Nanobody variants against an EfeO-type cupredoxin-like protein

Target, an EfeO-type cupredoxin-like domain-containing protein from Bacilli: MFGKISNEVKVTVDGGYKPDHFKLKAGVPAKVTFVRVSDKGCTQQVIFNGEKRDLPLNQPITFEFTPAEKETIDWSCGMKMVHGKYVVK

Starting binder, a nanobody: EVKLVESGGGLVQPGGSLRLSCAASGFTGIIDVMGWYRQTPGKQRDLVADINYLGTTTYGDSVKGRFTISRDNTKNTVYLQMNSLKPEDTAVYYCAAEPFDVEDLIYWGQGTQVTVSS

Here is the predicted structure of the unmutated complex.
Amino acid sequence: MFGKISNEVKVTVDGGYKPDHFKLKAGVPAKVTFVRVSDKGCTQQVIFNGEKRDLPLNQPITFEFTPAEKETIDWSCGMKMVHGKYVVK
Amino acid sequence: EVKLVESGGGLVQPGGSLRLSCAASGFTGIIDVMGWYRQTPGKQRDLVADINYLGTTTYGDSVKGRFTISRDNTKNTVYLQMNSLKPEDTAVYYCAAEPFDVEDLIYWGQGTQVTVSS
């Protein structure tokens, strides 16, 4: 899996994020889907790419975008206590 | 300075076992993928096995069921347990690491010789 990047990513939310780190390829349309599977932690909302959205239990919530620049982007729960990041390569 | 230091290579009889280790140092962040390639003279390096930060593994077809990769994220160390070794497994084994970073870099160790011979 060296050098392999998928721009379709599923993040399981169970008190934290799994994965809490992932890679996206620049210039390729991306779909990042959050699925919250428990009431643990402060993860009922996500702030991703500057947008806050509710994560209703067991409902897939997808962010669609095309990352343009090589950079590191942080995302978090609504209270900014639990974090993840992705790297655009 | 980034360093990958392999150990555990050597001479072993067919059917024997070896355990390779690779300790990584000098990385400033998470190492995403660690793994092992092997090379015989005159050929390209072939993937043996890799493992990502979350523990997901990939194996080359010729080693499935015989080799097991694992990693210790607290020590930044990757291991390769090699069982049921065959003469065809004779090669220089290289540790590789890909950092979680915007730059497309793969770091390589210097290699350790594994020789399977009667």

The site combines the target's strand residues H21, F22, K23, E71, T72, V87, V88 and K89 with its loop residues M1, F2, G3, D20 and K70. Numbering is sequential along each chain and follows no antibody scheme. All structures and binding outcomes here are computed, not measured in a laboratory. Each variant is made from and compared with the baseline, the best design so far, and every edit is in the binder.

1. Does I106F leave binding intact? Result: No, it is predicted to impair binding. In the starting design, I106 in CDR3 rests against target F2, whereas the variant cannot be placed on the target with confidence. A rigid aromatic ring may need more room than this spot offers. I106 stays.

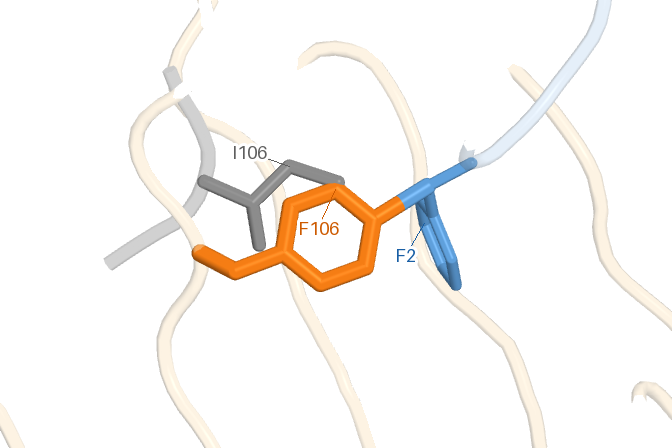
I106F beside target F2, with the old side chain in gray, the new one in orange and the target in blue. Only one of the repeated predictions is pictured each time, with dashes for its possible hydrogen bonds; the text counts only contacts that most of the models share.

2. After G29T+N52D+L54D, does the binder hold the target more or less tightly? Result: More tightly, by prediction. In CDR2, N52 lies against target M1, while D52 hydrogen-bonds to that residue's backbone, plausibly because a carboxylate is a good acceptor. D54 gives up the contact of L54 with target P19, and binder T56 leaves target M1. Position 29 in CDR1 has no steady partner before or after. The new hydrogen bond may help, but no edit is tested alone. All three enter the baseline.

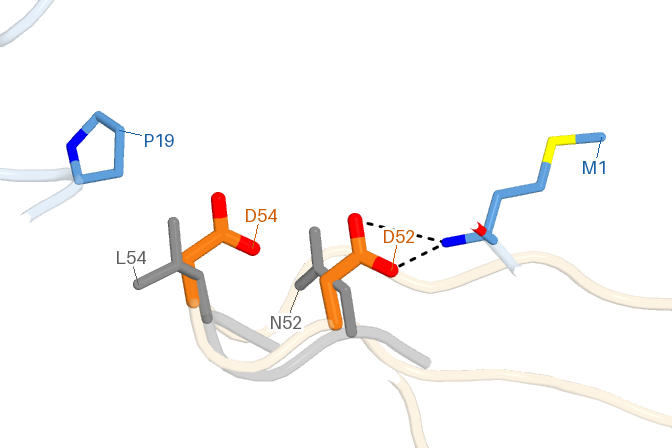
N52D and L54D with target M1 and P19.

3. Is it fair to say that D32L+D52G+F100D outperforms the baseline? Result: No, its predicted binding is far worse. In the baseline, D32 in CDR1 forms a salt bridge with target K23, and D52 bonds to the backbone of target M1. F100 in CDR3 lies across target H21, F22, K23, K85, Y86 and V87. The variant has no reliable bound arrangement. Removing a charge pair, an acceptor and a broad nonpolar surface together is probably too much, and the edits are dropped.

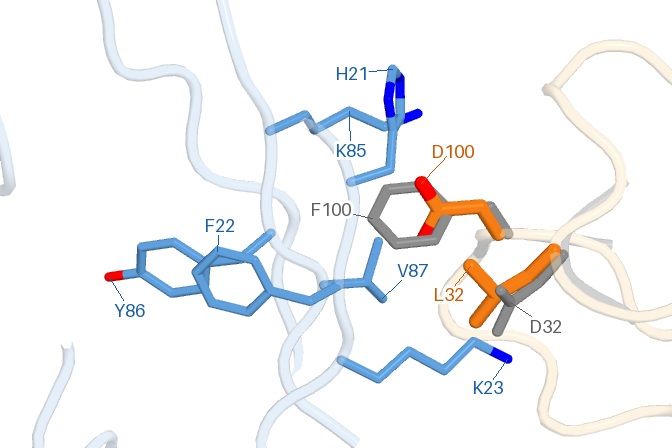
F100D and D32L with target H21, F22, K23, K85, Y86 and V87.

4. Can T58N+V102P+D104G out-bind the baseline? Result: No, the prediction is a tie. In CDR3, P102 keeps the contacts of valine with target K70, E71 and V87, as might suit another compact nonpolar residue. N58 in CDR2 settles against target M1, which threonine only grazes, and position 104 skims target K89 either way. Binder D101 and E103 lose their backbone hydrogen bonds to target K89. Gains and losses may cancel, and the baseline stands.

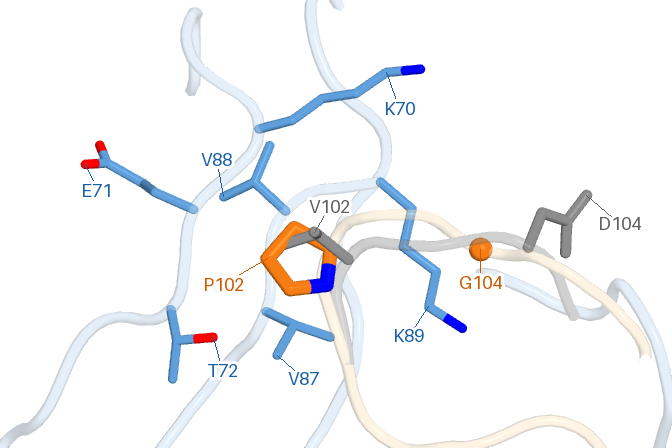
V102P and D104G with target K70, E71, T72, V87, V88 and K89.

5. Is I30F+E103T+D104G beneficial, detrimental or neutral? Result: Neutral for predicted binding. F30 in CDR1 touches target H21, as isoleucine does, and G104 remains at the fringe of target K89. The backbone hydrogen bonds from binder positions 101 and 103 to target K89 disappear again, and V102 parts from target V87. This second tie suggests that those backbone bonds are dispensable. None of the edits is kept.

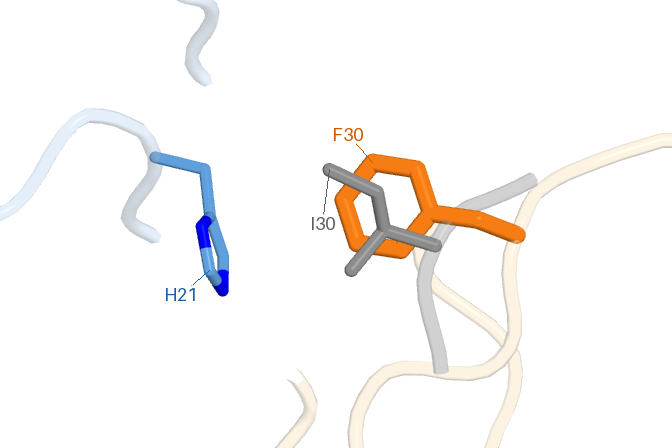
I30F beside target H21.

6. Does A96S preserve binding? Result: No, predicted binding falls sharply. A96, at the base of CDR3, sits against target F2, and with serine no dependable complex emerges. The edit adds only a hydroxyl, but a polar group pressed against a phenyl ring may lose its water without finding a new partner. A96 stays.

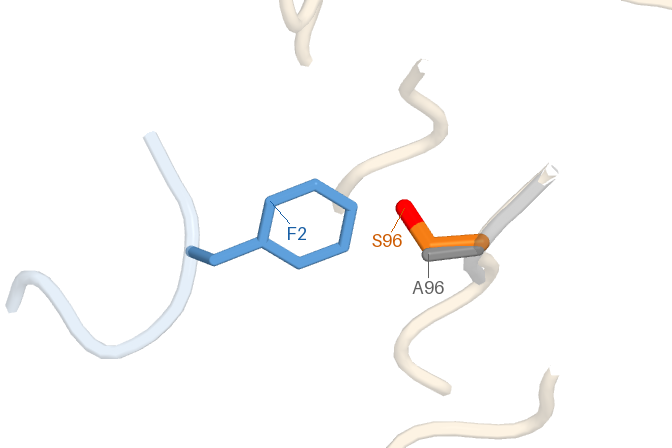
A96S beside target F2, with the variant laid onto the baseline's pose.

7. With I30L, is binding stronger or weaker? Result: Stronger, as modelled. Both side chains meet target H21, while binder F100 loses its contacts with target K23, K85 and Y86. Leucine branches farther from the backbone and may fit the histidine more comfortably, though the contacts alone do not explain the gain. L30 joins the baseline.

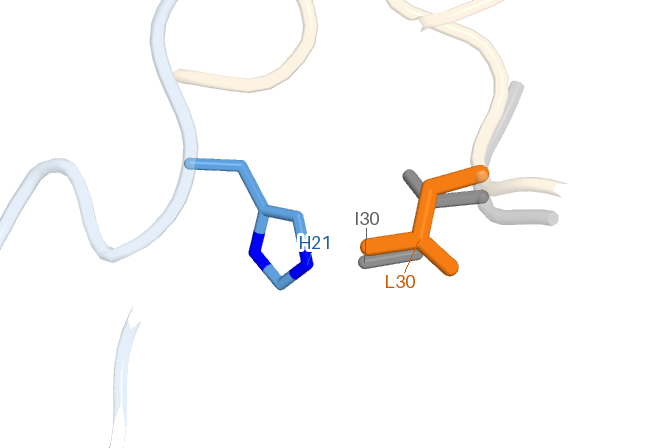
I30L beside target H21.

8. Is it true that V102H outperforms the baseline? Result: No, it is predicted to underperform. V102 nestles against target K70, E71 and V87, whereas histidine reaches only the first two. Binder E98 and D104 also lose their salt bridges with target K89. The larger, more polar ring seems to fit poorly and unsettle nearby parts of CDR3. V102 stays.

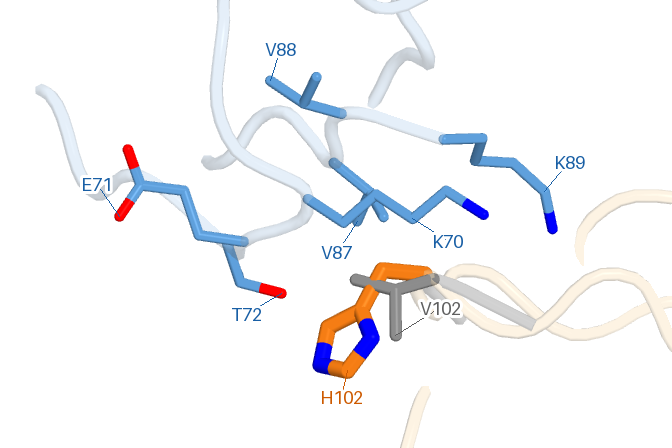
V102H with target K70, E71, T72, V87, V88 and K89.

9. Can D32Q out-bind the baseline? Result: No, it falls far short in the prediction. D32 lies against target K23 and pairs with its charge, while neutral glutamine hydrogen-bonds to the backbone of target H21 instead. Target K89 loses both its salt bridge with binder E98 and its backbone hydrogen bond with binder D101. New contacts, from D54 to target K18 and from P99 and F100 to target K23, do not compensate. The negative charge at position 32 appears important, and D32 is retained.

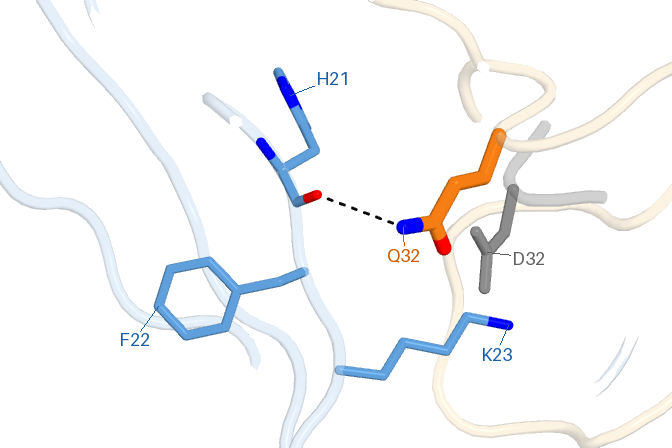
D32Q with target H21, F22 and K23.

10. Which label fits V102W: beneficial, detrimental or neutral? Result: Strongly detrimental to computed binding. Like histidine, tryptophan keeps target K70 and E71 but loses target V87, while binder F100 regains target K23, K85 and Y86. Variant 5 also loses the V87 contact yet ties, so excess bulk is a likelier cause than that loss alone. The baseline keeps valine.

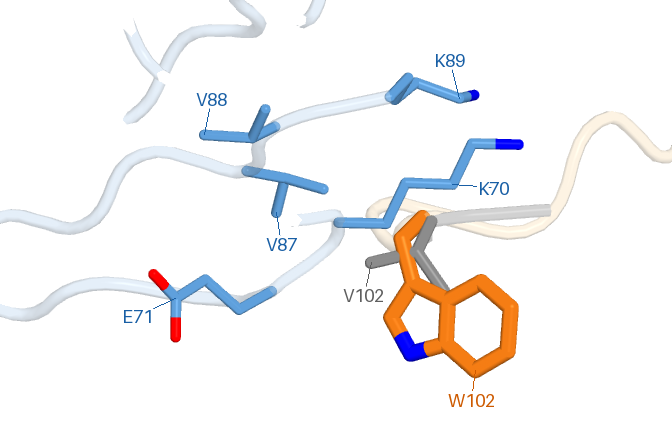
V102W with target K70, E71, V87, V88 and K89.

11. Does D54Q leave binding intact? Result: Yes, predicted binding is essentially untouched. D54 only brushes target K18, whereas glutamine leans on target P19. Meanwhile, binder D52 loses its hydrogen bond to the backbone of target M1. This may be an even trade within CDR2, and the edit is not carried forward.

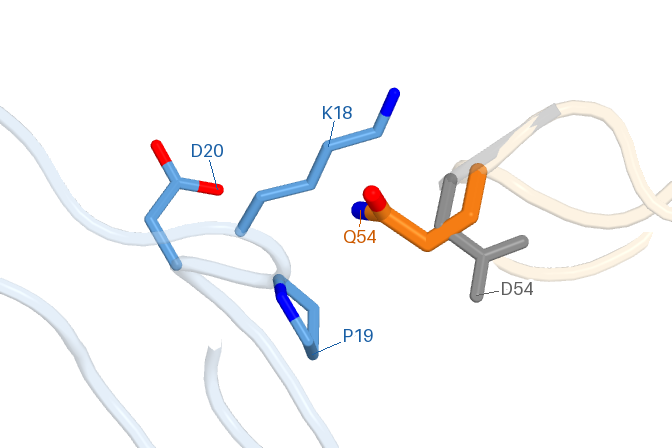
D54Q with target K18, P19 and D20.

12. After D52E, does the binder hold on more or less firmly? Result: Less firmly, by prediction. Glutamate keeps both the charge and the hydrogen bond to the backbone of target M1, and binder F100 adds contacts with target K23 and V87. These contacts do not account for the decline, although a longer, more flexible side chain may cost more to hold in place. D52 stays.

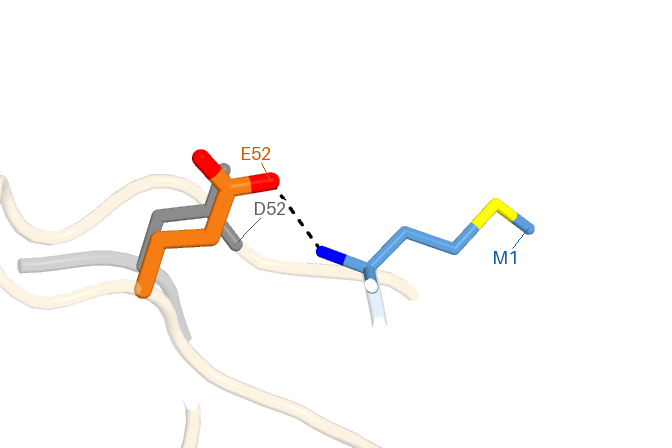
D52E beside target M1.

13. Is it accurate to say that Y53T outperforms the baseline? Result: No, its modelled binding is weaker. Y53 in CDR2 only grazes target D20, while threonine touches target H21 and hydrogen-bonds to it. Binder F100 also regains target K23, K85 and Y86. However, D32 no longer presses against target K23, D52 loses its bond to target M1, and D104 loses its salt bridge with target K89. The local gain seems to come at the expense of the wider fit, so Y53 stays.

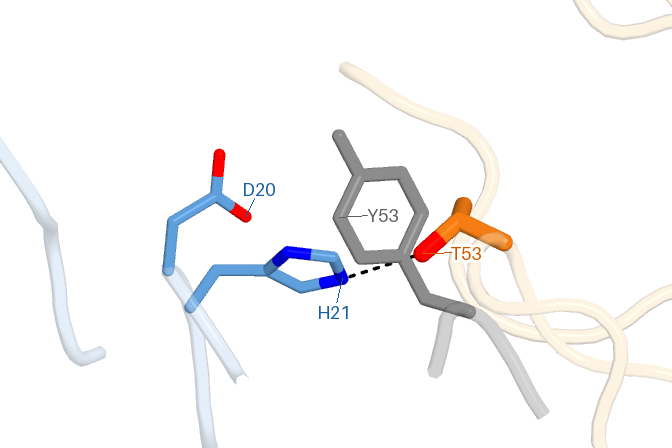
Y53T with target D20 and H21.

14. Can M34W out-bind the baseline? Result: Yes, it is predicted to. Position 34 in CDR1 makes only glancing contact with target F2, whether as methionine or tryptophan. The new interaction is elsewhere, a hydrogen bond from binder Y53 to target D20. The larger side chain may therefore act indirectly, by adjusting how the binder's loops sit. W34 joins the baseline.

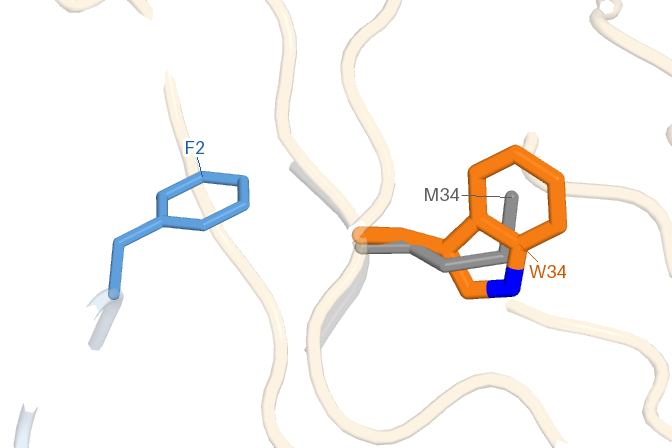
M34W beside target F2.

15. Is F100Y best called beneficial, detrimental or neutral? Result: Detrimental, with a large predicted loss. F100 rests on target H21 and F22. Tyrosine keeps both, adds target V87 and hydrogen-bonds to the backbone of target H21, but binder Y53 loses its bond to target D20. Accommodating the hydroxyl may shift the binder, though the contacts scarcely explain so large a drop. F100 is retained.

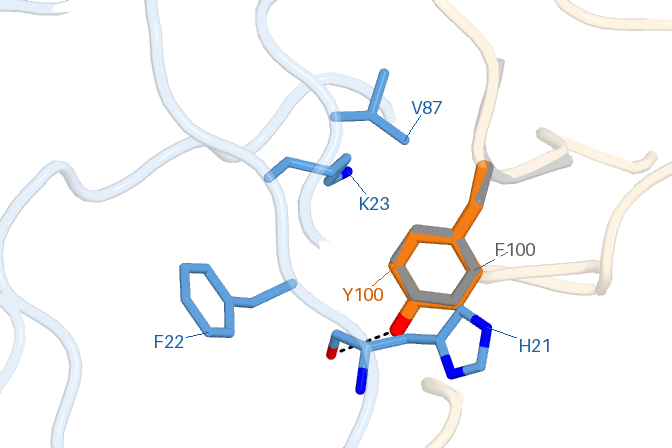
F100Y with target H21, F22, K23 and V87.

16. Does binding hold up under E103Y? Result: No, it is expected to weaken greatly. E103 in CDR3 hardly reaches target K89, whereas tyrosine lies against it. Binder E98 loses its salt bridge to that lysine and V102 leaves target K70 and E71, although F100 gains target K23. The ring plausibly displaces more useful CDR3 contacts, which would fit the tolerance of the smaller threonine in variant 5. E103 stays.

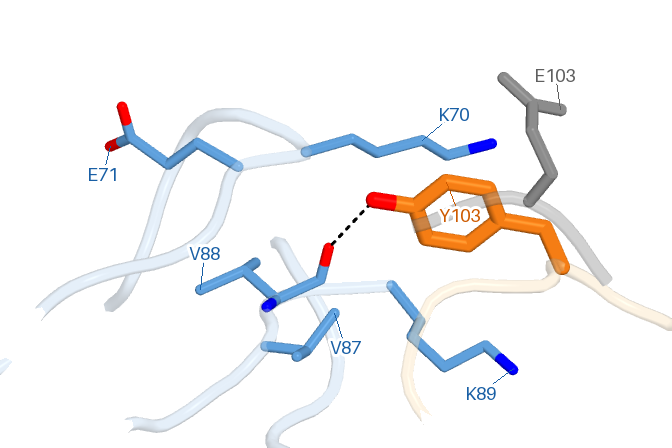
E103Y with target K70, E71, V87, V88 and K89.

17. After Y53T+E98Y+V102H, is binding tighter or looser? Result: Far looser, as computed. In the baseline, Y53 engages target D20 and H21, and V102 meets target K70, E71 and V87. E98 in CDR3 touches target F2, hydrogen-bonds to the backbone of target G3 and forms salt bridges with target K23 and K89. The variant finds no trustworthy placement. Tyrosine cannot replace those charge pairs, but the other two edits are each unfavorable alone on an earlier baseline, so E98Y cannot take all the blame. None is kept.

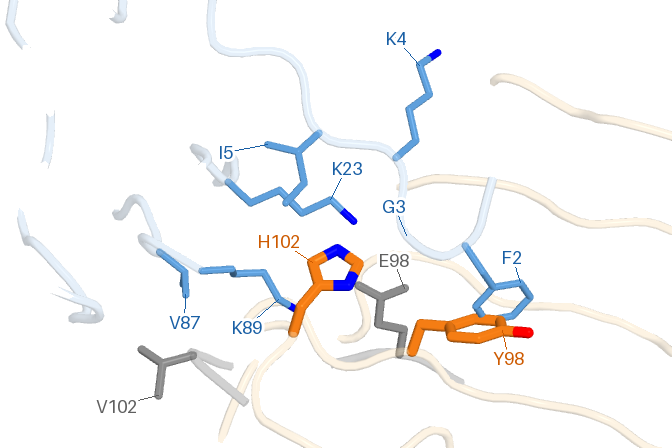
V102H and E98Y, laid onto the baseline's pose, with target residues including F2, G3, K23, V87 and K89.

18. Can Y53K+V102L+D104Y bind better than the baseline? Result: No, it is predicted to fall far short. The edits replace the tyrosine that bonds to target D20, enlarge the valine beside target K70, E71 and V87, and remove an acid paired with target K89. The variant's position on the target is too uncertain to assign new contacts. Crowding in CDR3 and lost polar contacts may both contribute, but their shares cannot be separated. The baseline stands.

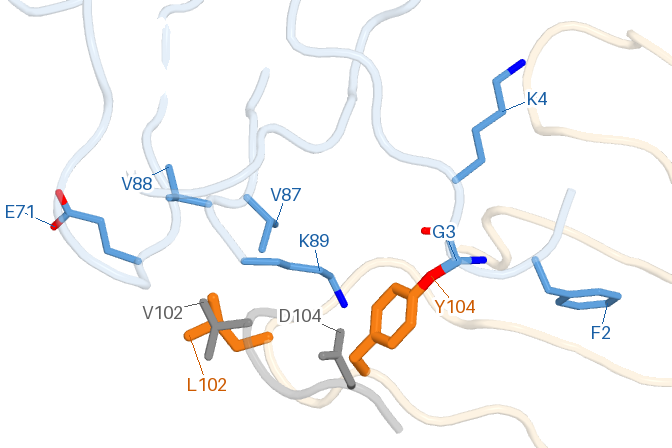
V102L and D104Y with target residues including F2, E71, V87 and K89.

The best design overall is variant 14, which carries G29T+I30L+M34W+N52D+L54D. It is predicted to bind far better than the start, and its interface is modelled with moderate confidence.

Its sequence: EVKLVESGGGLVQPGGSLRLSCAASGFTTLIDVWGWYRQTPGKQRDLVADIDYDGTTTYGDSVKGRFTISRDNTKNTVYLQMNSLKPEDTAVYYCAAEPFDVEDLIYWGQGTQVTVSS

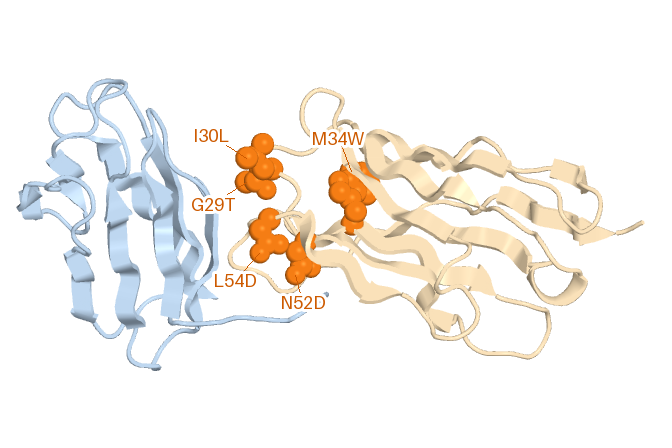
The whole final complex, with the target in pale blue, the binder in pale orange and the side chains that differ from the start as orange spheres.

What does this target want from a binder? The predictions favor a close, largely nonpolar fit around target F2, which binder V33, Y37, A96 and I106 surround together with D50 and E98. Alanine is preferred to serine at 96, and isoleucine to phenylalanine at 106. They also favor acids facing the target's lysines: D32 for target K23, E98 for target K23 and K89, and D104 for target K89. The evidence is most direct for D32, since E98 is never edited alone and D104 gives way to glycine in two combinations that tie.

Around target D20, H21 and F22, the preferred binder residues are leucine at 30, tyrosine at 53 and phenylalanine at 100. Aspartate at 52 suits the backbone of target M1 better than glutamate does, and a compact nonpolar residue at 102 suits target K70, E71 and V87. Tryptophan at 34 appears to help indirectly.

The predictions argue against removing the charge at 32, adding a hydroxyl at 96 or 100, and placing bulky rings at 102, 103 or 106. They also caution against judging an edit by its new contacts alone: D32Q, Y53T and F100Y each gain a hydrogen bond, yet each loses interactions elsewhere and is modelled as a weaker binder.